A binder for this site on a Streptomyces DNA-binding protein faces a chemically mixed surface. Tyrosine rings and acidic side chains project from helices, long basic side chains from strands, and an adjoining loop rich in glycine and alanine offers little beyond its backbone.

The target sequence is: MHDQRRSQLLRGVLDLCLLALIGERPRYGYEFVEALTESGLDLVSEGSIYPLLARMERGGLVDSYRAPSAAGGAPRKYYRLTDAGAAELAAGRATWGTFTVAVTRTLEGQGGAQNSDAGDTGARHDTAGDQ

The starting binder is a nanobody (VHH): QLQLVESGGGLVQPGGSLRLSCAASGFTISSSIMAWVRQPHGKGLEYIATIFPGSNDTWYSDSVKGRFTISRDNAKNTLYLQMNSLKPEDTAMYYCAKTRHSYGPNGDDDYKGQGTQVTVSS

In silico complex, binder last:
């Protein structure tokens, strides 16, 4: 059984991960699953990704276009970042950075601002209305 | 286990209509890119329609655009192809397909059903 704990953590950040991948360059569905798997997030199913992409497109964070497939089948649907999507990605990164510092302090106690440069991150930056 | 079962094919005169169905099991069609693919006898596969999860965005090949409509019923886990204004050149075996990762780098390694024959003839 690979790790239900990882899946639970991922649910909180999958939107941000997809925005980050799209922000690197436009991508189509295969490339999301491939990139997440290479990053060690291999619990991500195709069924988890498309509803999120559709929601982000309805929300104006990404848009899409079709390009020919070399295999001669249906054109591939690529997603790319809008200006609003770039702003959301930047805000999400800042929030994640703050969140991971707070979580790390809690897990390690109050004794250290030890920050792992390659570590697991989860901080949220509060840009409006933090509870 | 994945299973796709096509139905609704048959013999029809030019200008007629048919509606194809594809019952899916073992996965949820609302979470996958679904396609209709046809193969005329002795010829290669032709992708003719796709529908995307979430957005219901669709694509049609030029050979069928305006005449065929892809749709799905998520509650029944069933994909449909409404075929109007049929022509003799639409004669083919029709397959429902589940795409793997939106047409992976090797092209069309999609899972397809057994197919249903459509014959358009006077």
């Amino acid at each position: 059984m690979h790790d239900q704990r990882r899946s639970q953590l991922l649910r909180g950040v999958l939107d941000l991960c997809l925005l980050a991948l799209i922000g690197e360059r436009p991508r189509y569905g295969y490339e999301f699953v491939e990139a997440l798997t290479e990053s060690g997030l291999d619990l991500v199913s195709e069924g988890s990704i498309y509803p999120l992409l559709a929601r982000m497109e309805r929300g104006g964070l990404v848009d899409s276009y079709r390009a020919p497939s070399a295999a001669g089948g249906a054109p591939r649907k690529y997603y790319r970042l809008t200006d609003a999507g770039a702003a959301e990605l930047a805000a999400g990164r800042a929030t994640w950075g703050t969140f991971t510092v707070a979580v790390t302090r809690t897990l390690e106690g109050q004794g250290g601002a030890q920050n792992s440069d390659a570590g697991d991150t989860g901080a949220r930056h509060d840009t409006a209305g933090d509870q | 286990q994945l299973q796709l079962v096509e139905s609704g094919g048959g013999l029809v005169q030019p200008g007629g209509s048919l509606r194809l169905s594809c019952a899916a099991s073992g996965f949820t069609i609302s979470s996958s890119i679904m396609a209709w693919v046809r193969q005329p006898h002795g010829k290669g596969l032709e992708y003719i329609a796709t529908i995307f999860p979430g957005s219901n965005d669709t694509w049609y090949s030029d050979s069928v655009k305006g005449r065929f409509t892809i749709s799905r019923d998520n509650a029944k886990n069933t994909l449909y192809l409404q075929m109007n204004s049929l022509k003799p050149e639409d004669t083919a075996m029709y397959y429902c397909a589940k795409t793997r990762h939106s047409y992976g780098p090797n092209g069309d390694d999609d899972y397809k059903g057994q197919g249903t024959q459509v014959t358009v003839s006077s």

Residues are numbered sequentially along each chain, not by an antibody convention. All structures and binding effects here are computed predictions that await experimental testing. Each variant is made from, and compared with, the current lead, the best design up to that point.

## Variant 1: I33F

I33F, in the binder's CDR1, scores below the starting design. Ile33 rests against target Tyr50, whereas the variant has no reliably modelled pose. A rigid phenyl ring may be too bulky for this space.

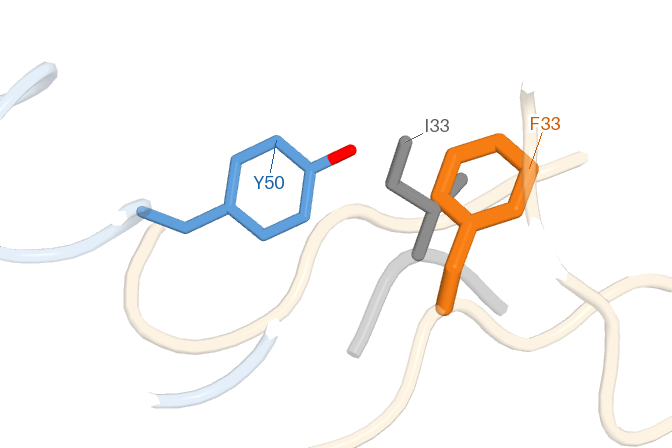
I33F beside target Tyr50, with the old side chain gray, the new one orange and target residues blue. These views use one predicted model apiece and draw its polar contacts as dashes; the description keeps to bonds found in a majority of the models.

## Variant 2: G104D

The CDR3 mutation G104D also falls below the start. The backbone of Gly104 hydrogen-bonds to target Arg76. Aspartate might seem a natural partner for arginine, but the complex becomes uncertain, perhaps because the loop needs glycine's conformational freedom.

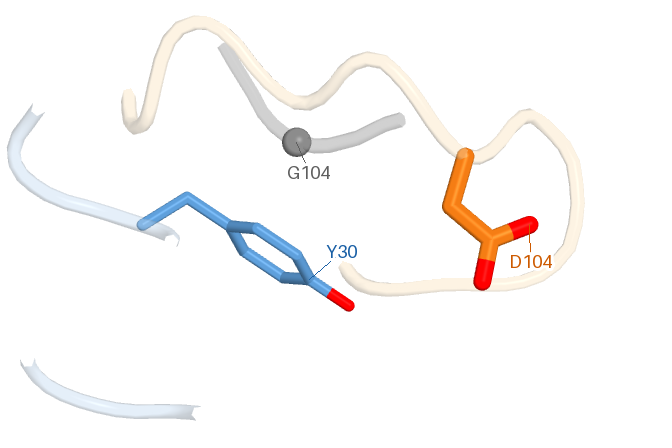
G104D, with the variant laid onto the earlier pose, near target Tyr30.

## Variant 3: R100K

R100K keeps a positive charge in CDR3, yet scores far below the start. Arg100 only grazes target Glu46, and the lysine variant cannot be placed with confidence. So slight a contact does not explain so large a loss.

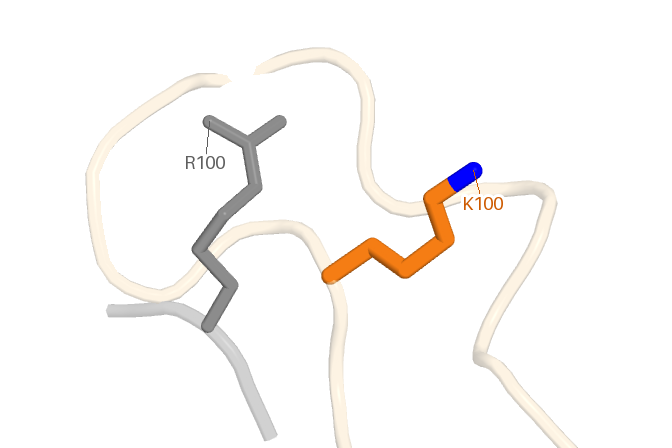
R100K, with no target residue close enough to be drawn.

## Variant 4: S55Q

With S55Q in CDR2, the design scores far below the start. Ser55 lies just within reach of target Ala54 and Lys77. The longer glutamine may crowd this margin, although there is no dependable pose to show it.

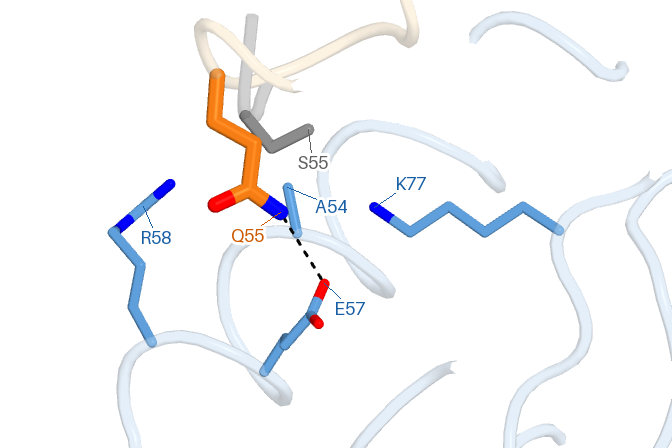
S55Q among target Ala54, Glu57, Arg58 and Lys77.

## Variant 5: H101E

H101E, in CDR3, scores above the start and becomes the current lead. His101 lies against target Tyr30 and Val33, sharing a backbone hydrogen bond with the former. Glu101 instead meets target Tyr28 and Arg76, and hydrogen-bonds to Tyr50 and the backbone of Lys77. A carboxylate plausibly suits this cluster of hydrogen-bond donors and positive charge.

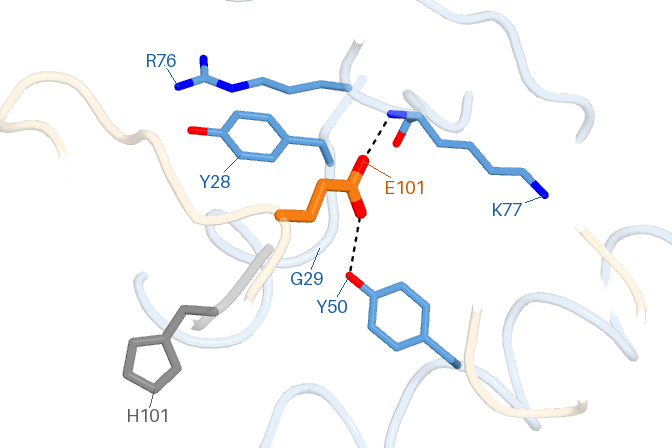
H101E, with the old binder laid onto the new pose, among target Tyr28, Gly29, Tyr50, Arg76 and Lys77.

## Variant 6: R100G

R100G scores about level with the current lead and is not kept. Arg100 brushes target Tyr30 and Glu46, while glycine brushes only Glu46. Binder Glu101 also loses its contact with target Tyr28 and its bond to the Lys77 backbone. In this background, the arginine side chain appears to contribute little.

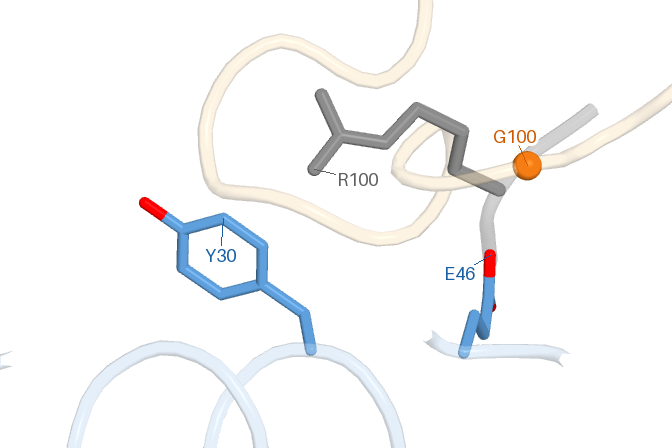
R100G near target Tyr30 and Glu46.

## Variant 7: W59D

At the end of CDR2, W59D drops the score far below the current lead. Trp59 covers target Arg66, Ala74 and Pro75, and no credible pose emerges with aspartate. A charge complementary to Arg66 apparently cannot replace the broad indole surface.

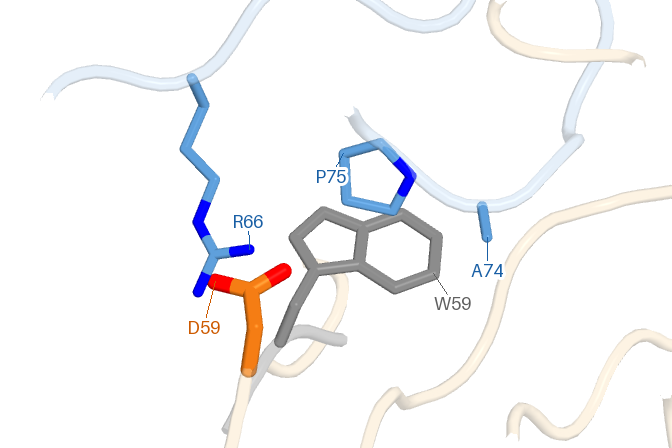
W59D facing target Arg66, Ala74 and Pro75.

## Variant 8: F52P

F52P likewise scores far below the current lead. Phe52, in CDR2, sits against target Tyr50 and Lys77, and the variant's placement is unresolved. Proline removes the aromatic ring and may also distort the loop.

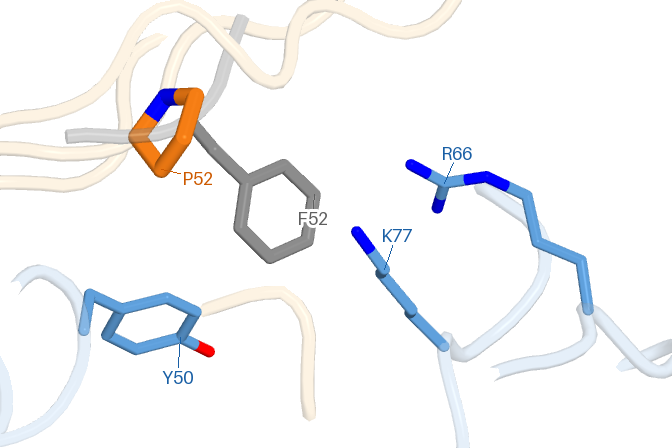
F52P with target Tyr50, Arg66 and Lys77.

## Variant 9: P105K

P105K lifts the score above the current lead and is carried forward with H101E. Pro105, in CDR3, has no consistent target contact, and lysine only skims target Tyr28 and Arg76. Binder Tyr103, however, gains a contact with target Gly73, suggesting that removing proline's constraint lets the loop settle differently.

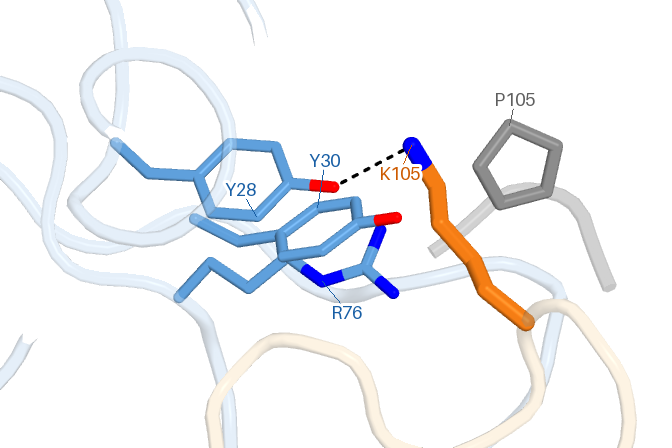
P105K, with the old binder laid onto the new pose, near target Tyr28, Tyr30 and Arg76.

## Variant 10: I33P

I33P scores above the current lead, which now becomes I33P+H101E+P105K. Proline rests on target Tyr50 as isoleucine does, so the new contacts lie elsewhere. Binder Asp57 presses against target Lys77, binder Lys98 forms a salt bridge with target Glu46, and binder Arg100 hydrogen-bonds to target Tyr30. The compact ring may permit a closer fit than either isoleucine or phenylalanine.

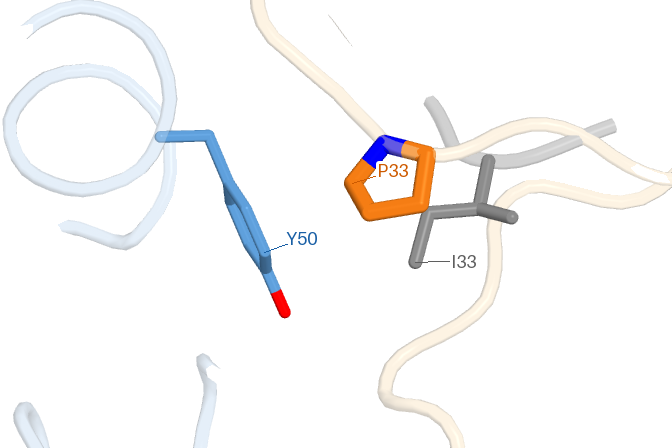
I33P beside target Tyr50.

## Variant 11: R100V

The R100V variant scores below the current lead. Arg100 now lies against target Tyr30 and Glu46, with a hydrogen bond to the first and a salt bridge to the second. Valine can form neither and scarcely reaches target Ala74. Other CDR3 residues gain contacts with target Gly29 and Tyr30 but lose some with Arg76 and Ala74, a rearrangement that seems not to compensate.

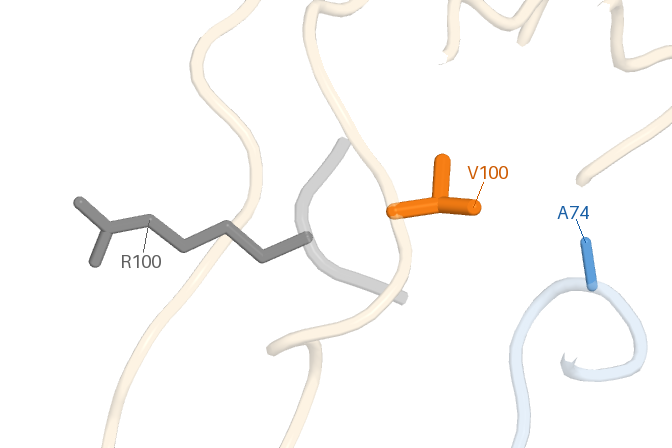
R100V, with the old binder laid onto the new pose, near target Ala74.

## Variant 12: E101D

Shortening the acid by one methylene, E101D, gives a score below the current lead. Asp101 still touches target Arg76 and bonds to the Lys77 backbone, but lacks glutamate's Tyr28 contact and backbone hydrogen bond to Arg76. Binder Arg100 also loses its bond to target Tyr30. Reach appears to matter alongside charge.

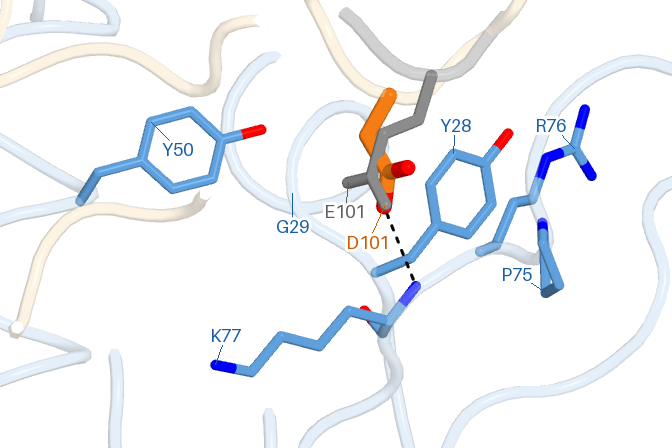
E101D among target Tyr28, Gly29, Tyr50, Pro75, Arg76 and Lys77.

## Variant 13: K105Q

K105Q leaves the score essentially unchanged, and lysine stays. Glutamine turns a marginal contact with target Arg76 into a hydrogen bond without evident benefit. This fits the idea that the earlier gain comes from losing proline rather than adding charge.

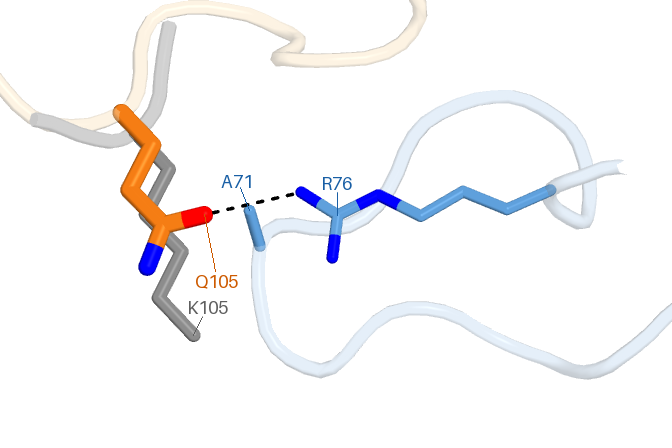
K105Q near target Ala71 and Arg76.

## Variant 14: D57Q

D57Q, in CDR2, scores far below the current lead. Asp57 forms salt bridges with target Arg66 and Lys77, despite lying close to target Glu57. Neutral glutamine yields no trustworthy pose, suggesting that these bridges outweigh the nearby repulsion.

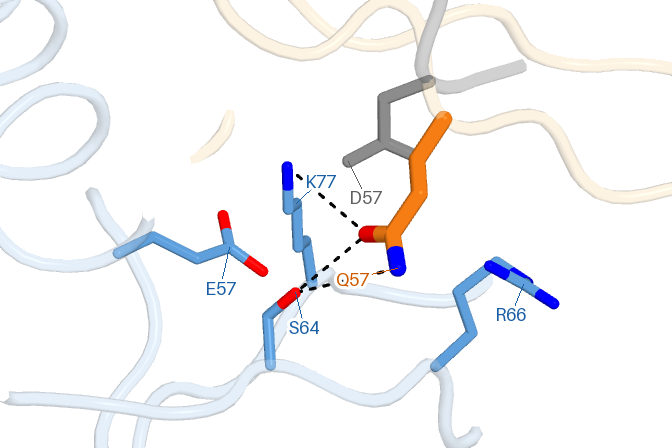
D57Q among target Glu57, Ser64, Arg66 and Lys77.

## Variant 15: W59Q

The score for W59Q lies far below that of the current lead. Tryptophan's contacts with target Arg66, Ala74 and Pro75 again give way to an uncertain complex. Since glutamine is uncharged, the loss with aspartate is unlikely to reflect charge alone.

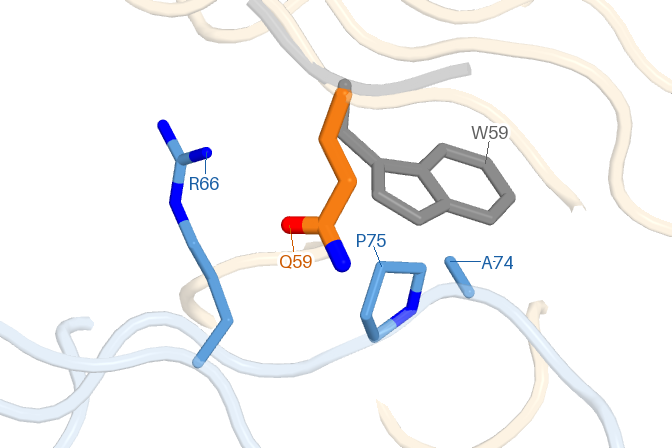
W59Q facing target Arg66, Ala74 and Pro75.

## Variant 16: W59V

W59V, too, scores far below the current lead and has no reliable pose. Valine is hydrophobic but probably too small to span target Arg66, Ala74 and Pro75. Together, the replacements point to a need for a large, flat side chain.

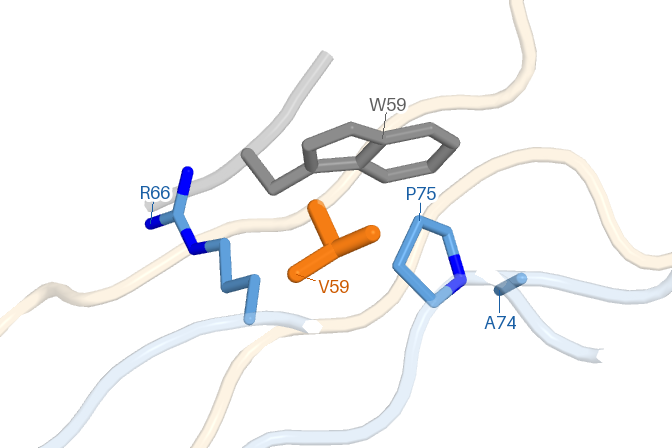
W59V facing target Arg66, Ala74 and Pro75.

## Variant 17: R100G

Made in the I33P+H101E+P105K background, R100G scores below the current lead. Glycine gives up the bonds to target Tyr30 and Glu46, leaving faint contacts with these and Tyr50, and binder Lys98 loses its salt bridge too. Binder Tyr103 gains a backbone hydrogen bond to target Arg76, but some CDR3 packing against Arg76 and Gly72 disappears. A previously neutral mutation now carries a cost, presumably because the arginine has become engaged.

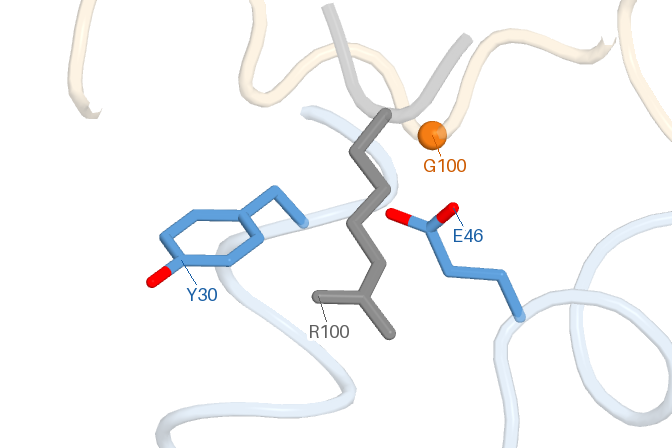
R100G near target Tyr30 and Glu46.

## Variant 18: F52W

F52W scores on a par with the current lead and is not adopted. Tryptophan keeps the contact with target Lys77 but trades Tyr50 for Arg66 and Pro75. Binder Thr58 gains a backbone hydrogen bond to target Arg66, while binder Trp59 loses its packing on that residue. These and other shifts appear to cancel.

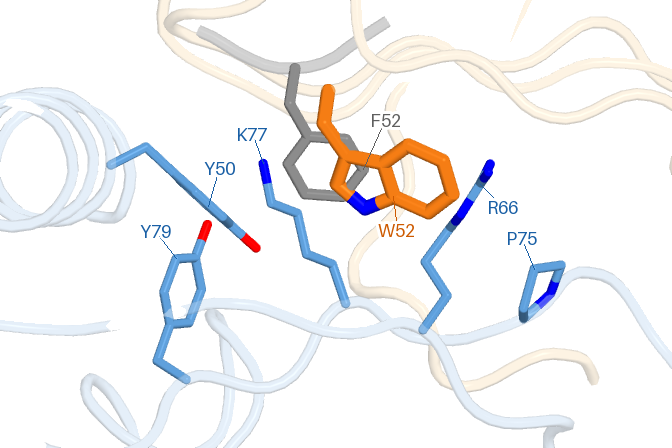
F52W among target Tyr50, Arg66, Pro75, Lys77 and Tyr79.

## What the target asks of a binder

The best design overall, I33P+H101E+P105K, scores far above the start and has a confidently predicted interface.

Its sequence is: QLQLVESGGGLVQPGGSLRLSCAASGFTISSSPMAWVRQPHGKGLEYIATIFPGSNDTWYSDSVKGRFTISRDNAKNTLYLQMNSLKPEDTAMYYCAKTRESYGKNGDDDYKGQGTQVTVSS

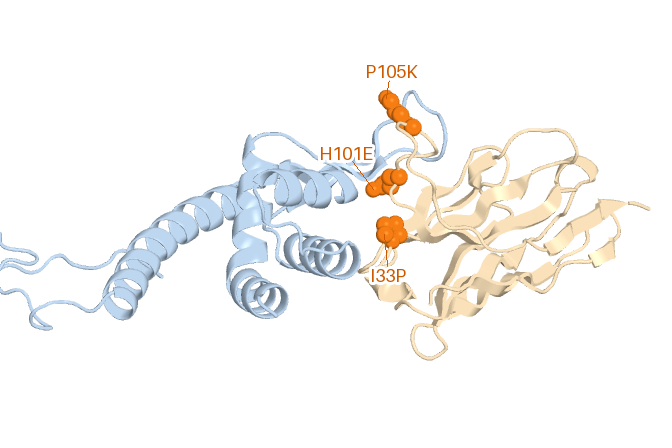
The final complex, with the target pale blue, the binder pale orange and the side chains changed by I33P+H101E+P105K as orange spheres.

The predictions favor a binder that combines ring packing with well-placed charges. Target Tyr50 is met by binder Pro33, Phe52 and Pro53, with tryptophan tolerated at 52. Binder Trp59 covers target Arg66, Ala74 and Pro75, while binder Tyr47 and Tyr103 lie along the glycine-rich loop. The target's basic strands favor acids, with Asp57 bridging Arg66 and Lys77 and the longer Glu101 reaching Arg76 and the Lys77 backbone. Target Glu46 pairs with binder Lys98 and Arg100. Binder position 105 accepts lysine or glutamine in preference to proline.

On the binder, the predictions disfavor shrinking Trp59, neutralizing Asp57, shortening Glu101 and replacing Arg100 once it is engaged. They also weigh against proline at 52 and against the larger side chains tried at 33, 55 and 104.